Editing a nanobody against a bacterial acylphosphatase

The target was acylphosphatase (acyP) from Lacticaseibacillus paracasei.

Target sequence: MVKLAKQIVVRGRVQGVGFRWATKMIADNLDISGTIENRSDGSVFIQAAGEPLNLAKFVAKVKAGPNPYANVSTYEEQPLEDVPNFRGFQVTG

Starting nanobody: QVQLVESGGGVVQPGRSLRLSCAASGFTFSSYDMGWYRQAPGKQRELVASISDSGSYTNYADSVKGRFTISRDNSKNTMYLQMNSLKPEDTAVYYCARDLFYSEPGYSDYWGQGTQVTVSS

Structure prediction before any mutation:
């Protein structure tokens, strides 16, 4: 019943390497809802919501790089106090 | 269904140039990172270059950096690879690919059929 939500910003070799779609695959497998998008400054922005254990697994996989081509050099997160009603996990930009 | 069709390969002498094209259909091309892979006989496929969905970020293998340039035209659903200063070591079948996550068998439909590049004197 309890869901947690986070917003996440990652930097590094994270754009142009299939990061968003690899992350969506991980999210779908862990029943994580939310969004992921490229930002113009080269970062990737994620909103992710789900059960606490699954969200922790999702975060760990994102930090490690969701595929062999990605390299996450910085990771920042903030809690989302209001959990949006996400419809699955979507690549939005 | 996703279709990727490579063209522009050929036989050239060392030091010459070729330009490869990848025509894409069956998906929203502008939403995906794309890449060029190559496979020489008896070797595994390797990523040569990749490009973000907007075209703003590119990555290159060390062996081609400074010689190859990846680009895309989202209005034409086409990705390109400009290959300058070709070497015999560049001889391979070149494939365009969507979804750079995937070396897994279930994603083979994200690859084109390939175009042969042969660099020999």
């Amino acid at each position: 019943m309890v869901k947690l939500a986070k917003q996440i910003v990652v930097r590094g070799r994270v754009q142009g390497v299939g990061f968003r779609w690899a992350t969506k695959m991980i999210a779908d497998n862990l029943d994580i809802s939310g969004t992921i998008e490229n930002r113009s400054d080269g970062s990737v922005f994620i909103q992710a919501a789900g059960e606490p254990l699954n969200l922790a697994k999702f975060v760990a996989k994102v930090k490690a790089g969701p595929n062999p081509y990605a390299n996450v050099s910085t990771y920042e997160e903030q809690p989302l106090e209001d959990v949006p009603n996400f419809r699955g996990f979507q690549v939005t930009g | 269904q996703v279709q990727l069709v490579e063209s522009g390969g050929g036989v050239v002498q060392p030091g010459r140039s070729l330009r490869l094209s990848c025509a894409a259909s069956g998906f929203t091309f502008s939403s995906y990172d794309m890449g060029w892979y190559r496979q020489a006989p008896g070797k595994q496929r390797e990523l040569v270059a990749s490009i973000s969905d907007s075209g703003s970020y590119t990555n290159y293998a060390d062996s081609v950096k400074g010689r190859f340039t990846i680009s895309r035209d989202n209005s034409k659903n086409t990705m390109y690879l400009q290959m300058n200063s070709l070497k015999p070591e560049d001889t391979a079948v070149y494939y365009c690919a969507r979804d750079l996550f995937y070396s897994e068998p279930g994603y083979s439909d994200y690859w084109g059929q390939g175009t042969q590049v042969t660099v020999s004197s």

All structures and outcomes here were computed, and none was measured in an experiment.

The first round tried G35→S in the nanobody's CDR1 (numbering runs sequentially along each chain). G35 had no stable contact with the target. The prediction placed the edit far below the parent, meaning the best design so far. No reliable pose emerged, so there were no contacts to interpret. One possibility is that this position had no room for a side chain.

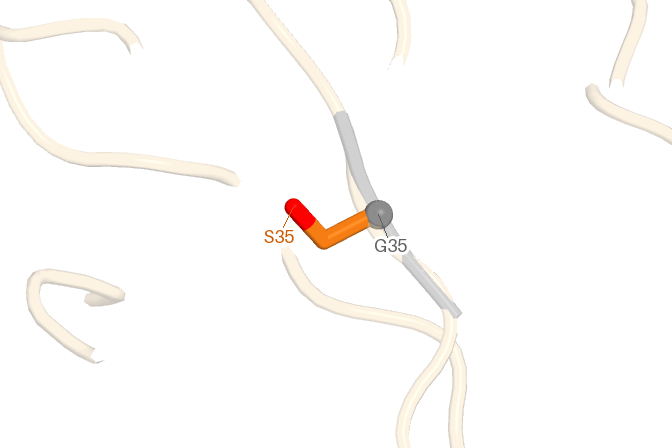
G35→S, with the old binder laid onto the new pose; close-ups show old side chains in gray, new ones in orange and target residues in blue, though none is near enough here. The close-ups each come from a single predicted structure, whose polar contacts are dashed; a bond that most other predictions lack is treated as absent in the text.

Round two paired S56→G in CDR2 with Y102→F in CDR3. Neither old residue touched the target consistently. Together the edits probably impaired predicted binding, and they were dropped. G56 remained out of contact, while F102, lacking the tyrosine hydroxyl, only grazed the target's Y69. The contacts offered no clear explanation.

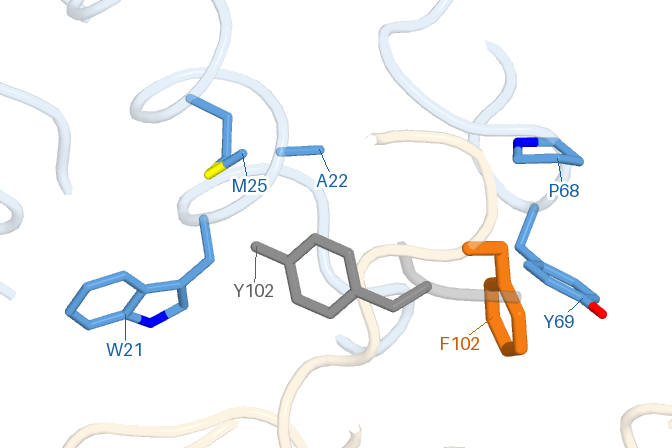
Y102→F with the target's W21, A22, M25, P68 and Y69.

Round three combined S56→G with N59→E, also in CDR2, where N59 rested against the target's R13. Predicted affinity was compromised, and the parent stayed. E59 still lay against R13 and also reached the target's V17, but formed no salt bridge. Placing a charge beside a nonpolar valine may have cost more than it returned, although the glutamate was not tested alone.

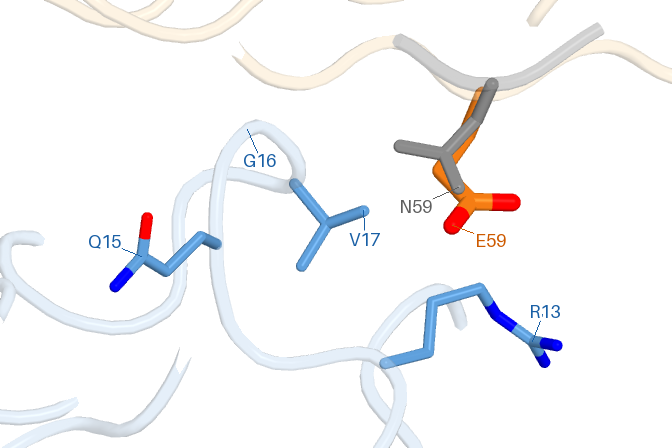
N59→E with the target's R13, Q15, G16 and V17.

Round four put S56→G beside Y57→W. Y57 lay against the target's Q15 and G42 and hydrogen-bonded to the backbone of its S40 and G42. As far as modelled binding went, the pair was about neutral and was not kept. W57 preserved the packing but traded the backbone bonds for a hydrogen bond to Q15, while the binder's F101 lost contact with the target's A22. Either aromatic ring seemed able to cover this patch.

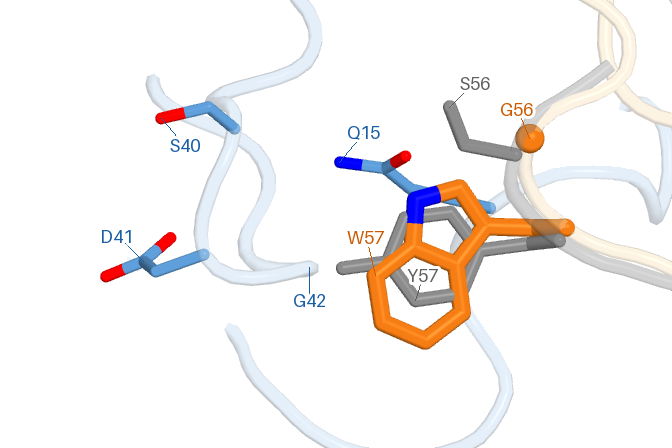
Y57→W and S56→G with the target's Q15, S40, D41 and G42.

Round five tried S31→R in CDR1 and P105→T in CDR3. S31 hydrogen-bonded through its backbone to the target's W21, on a helix, and P105 had no lasting contact. I'd call this pair a predicted winner, and it became the parent. R31 kept the W21 bond and added one to the backbone of the target's V91, on a strand, while T105 gained nothing. Arginine's long reach was the likelier cause, though the edits were not separated.

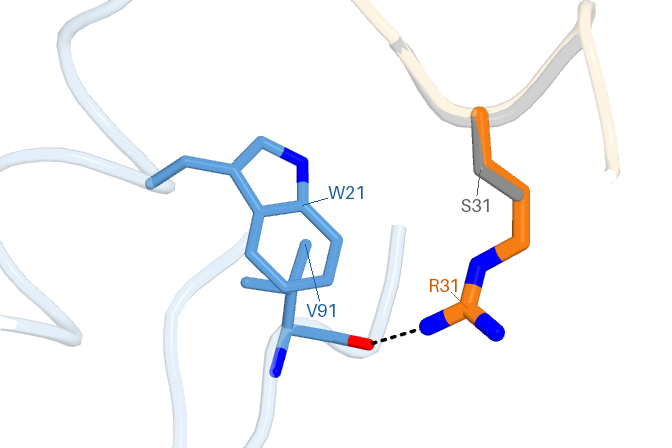
S31→R with the target's W21 and V91.

Round six made R31→D, S56→G and the reversion T105→P. Of the old residues, only R31 engaged the target, through W21 and V91. The variant showed reduced binding in the model and was set aside. D31 merely brushed the target's R20 and W21, with the hydrogen bonds gone. Aspartate is short and its side chain cannot donate to a backbone carbonyl, which plausibly contributed.

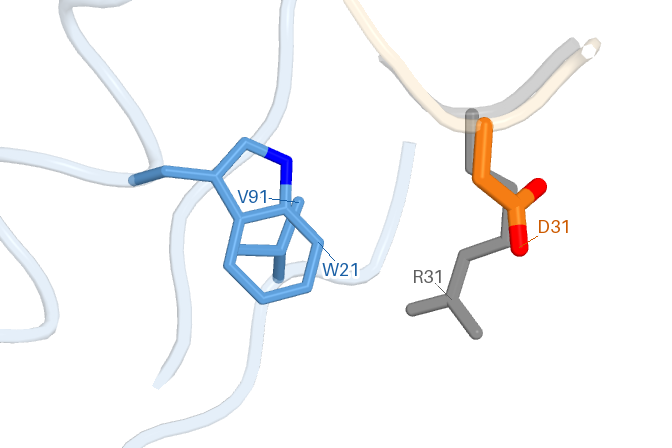
R31→D with the target's W21 and V91.

Round seven again used S56→G and T105→P, now with R98→K in CDR3. None of the old residues held a stable target contact. The prediction placed the trio slightly above the parent, and all three were carried forward. The new residues made no stable contacts either, leaving the small gain unexplained. With proline restored, though, T105 looked dispensable, which fit R31 being the useful part of round five.

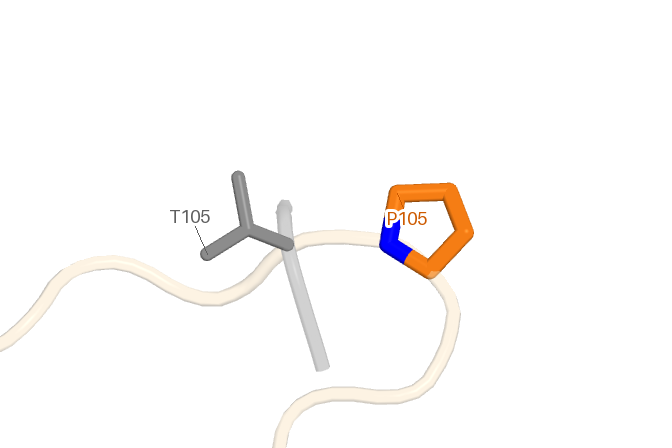
T105→P, with the old binder laid onto the new pose and no target residue near enough to draw.

Round eight tried S54→R in CDR2 with Y102→T. S54 had no regular partner, whereas Y102 in this parent lay against the target's loop residues N67 and P68. The edits had essentially no effect on predicted binding and were left behind. R54 found no partner, and T102 only skimmed the target's Y69. The tyrosine's packing may therefore have been worth little.

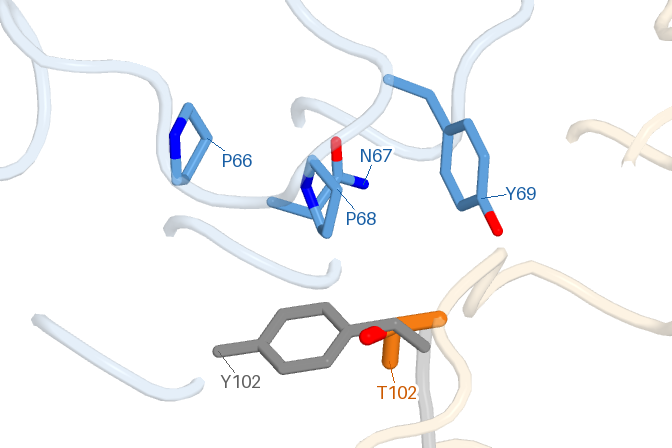
Y102→T with the target's P66, N67, P68 and Y69.

Round nine combined K98→R, Y102→T and S103→P, all in CDR3. Only Y102 had been touching the target, at N67 and P68. Computed affinity fell, so the parent stood. T102 settled against the target's A22 and P103 against its P68. Elsewhere, the binder's S52 reached the target's Q15, and F101 reached its G16 and V17. However, R31 lost its hydrogen bonds, and the binder's D33 no longer lay against the target's G18. The added packing apparently failed to repay those CDR1 losses, but no single edit could be blamed.

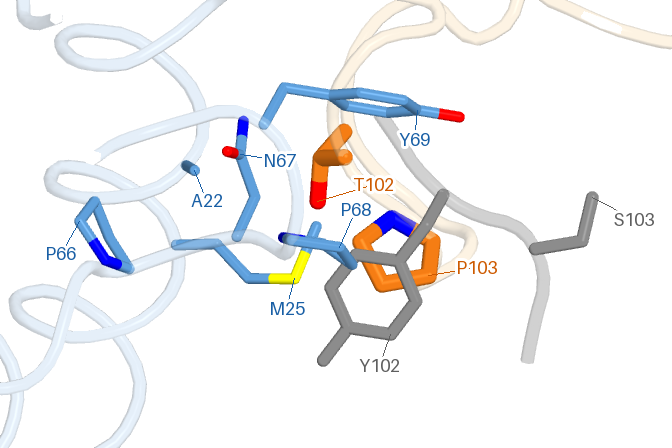
Y102→T and S103→P with the target's A22, M25 and P66 through Y69.

Round ten joined F101→Y to Y102→T and S103→P. In the parent, F101 grazed the target's Y69, Y102 rested on its N67 and P68, and S103 had no lasting contact. For predicted binding the combination was roughly neutral, and it was not adopted. Y101 still grazed Y69, T102 brushed N67, and P103 stayed free. The CDR1 contacts survived, suggesting that T102 and P103 need not disrupt the interface.

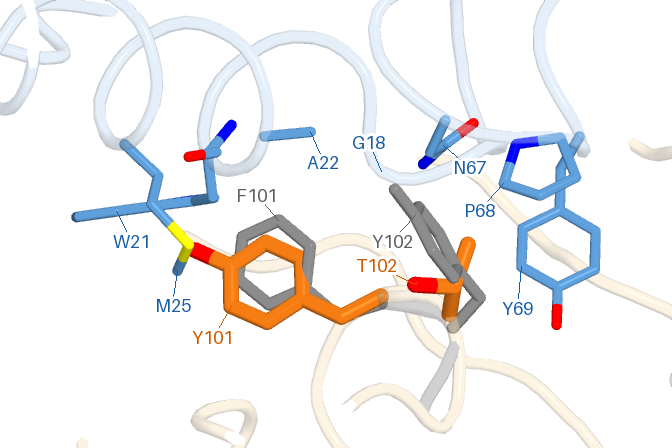
F101→Y and Y102→T with target residues including W21, A22, N67, P68 and Y69.

Round eleven made a single edit, Y110→V, at the end of CDR3. Y110 had no stable contact with the target. I'd call this one a winner for predicted binding, and it became the parent. V110 had no stable contact either, so the benefit was presumably indirect. A smaller, beta-branched residue at the loop's base may have helped position CDR3.

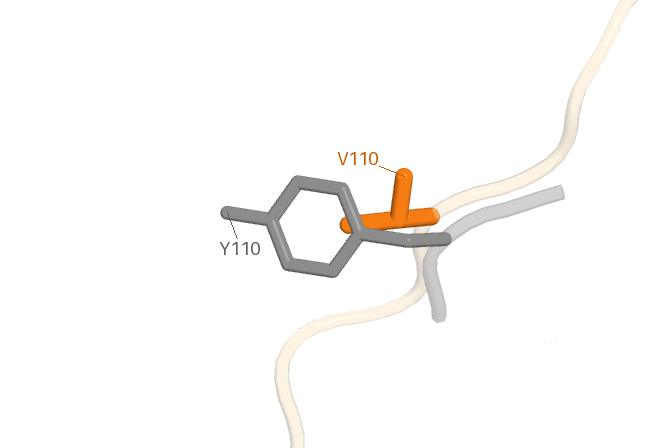
Y110→V, with no target residue near enough to draw.

Round twelve tried N59→Y. In this parent, N59 touched the target's R13 and hydrogen-bonded to the backbone of its G16. The variant showed weaker predicted binding and was discarded. Y59 kept the R13 contact but lost the bond. New packing of the binder's R31 on the target's W21, and of F101 on the target's W21 and A22, did not compensate. Together with round three, this suggested that the site suited a compact, neutral amide.

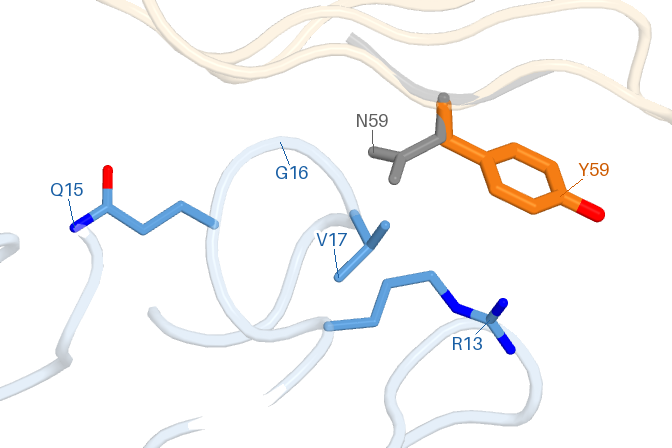
N59→Y with the target's R13, Q15, G16 and V17.

Round thirteen tried S50→L in CDR2, where S50 also hydrogen-bonded to the backbone of the target's G16. The prediction put it far below the parent, which was retained. L50 gave up that bond and pressed against the target's V17 and Y69. The binder's L100 gained contacts with the target's G18 and N67, and F101 with its A22. Yet the binder's D33, Y37 and Y57 lost hydrogen bonds to the target's V17, Y69 and S40, respectively. The bulkier leucine probably pushed a closely fitted polar network out of alignment.

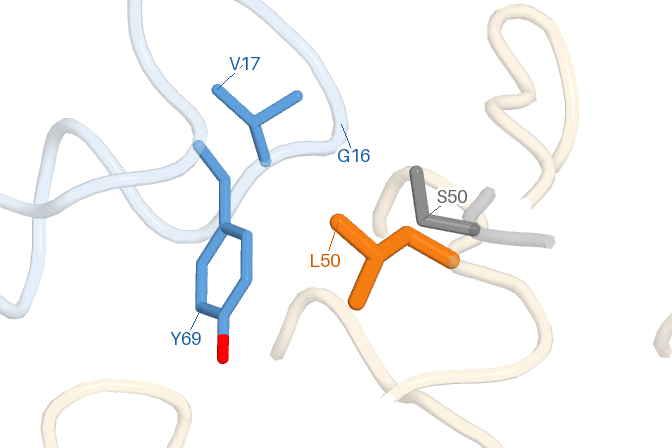
S50→L with the target's G16, V17 and Y69.

Round fourteen paired Y102→P with the reversion V110→Y. Y102 now lay against the target's A22, N67 and P68, while V110 had no regular partner. The edits slightly impaired modelled binding and were not kept. P102 retained only the P68 contact, and Y110 made none. Undoing round eleven could have accounted for the decline, so the proline's own effect remained unclear.

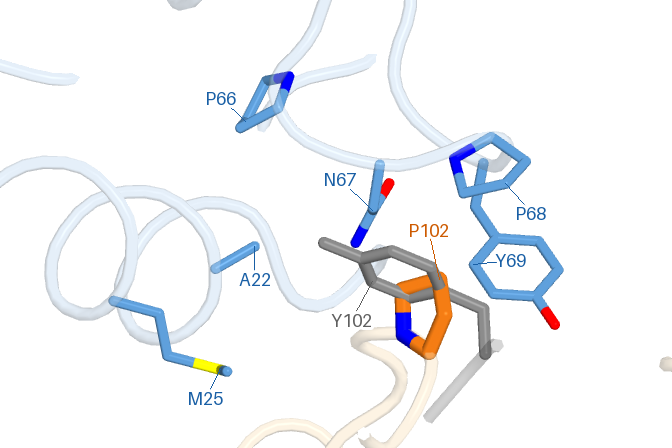
Y102→P with the target's A22, M25 and P66 through Y69.

The best design was the one from round eleven, carrying S31→R, S56→G, R98→K and Y110→V. It was predicted to bind far better than the starting nanobody, with moderate confidence in the modelled interface.

Final sequence: QVQLVESGGGVVQPGRSLRLSCAASGFTFSRYDMGWYRQAPGKQRELVASISDSGGYTNYADSVKGRFTISRDNSKNTMYLQMNSLKPEDTAVYYCAKDLFYSEPGYSDVWGQGTQVTVSS

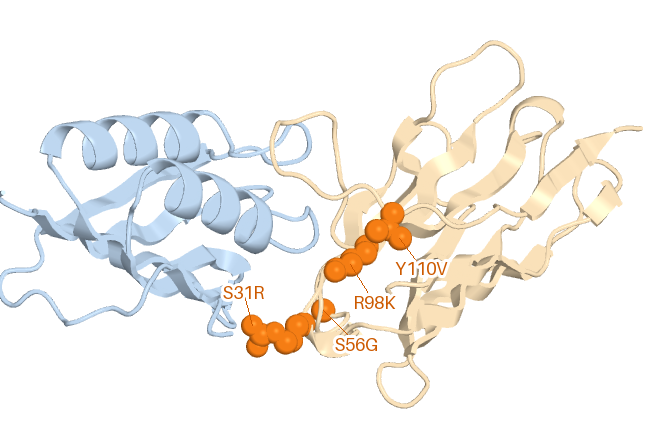
The final complex, with the target in pale blue, the binder in pale orange and side chains that differ from the start as orange spheres.

Against this target, the predictions favored compact polar side chains that hydrogen-bond to the backbone of its G16 to G18 loop, supplied by the binder's D33, S50 and N59. The binder's D33 and D53 also formed salt bridges with the target's R20, though neither was ever edited. A long hydrogen-bond donor seemed to suit binder position 31, reaching the target's V91, and an aromatic ring suited position 57, over the target's Q15 and G42.

Around that polar center, the binder's Y37, L47 and L100 met the target's Y69, while its Y32, D99 and Y107 covered the target's helix at W21, A22 and M25. Those roles rested on modelled contacts alone. Binder position 102 appeared fairly tolerant, and valine was favored over tyrosine at 110 without touching the target. The predictions argued against serine at binder position 35, bulk at 50, tyrosine at 59 and, less directly, acidic residues at 31 or 59. Above all, they disfavored extra packing bought at the cost of hydrogen bonds to the target's backbone.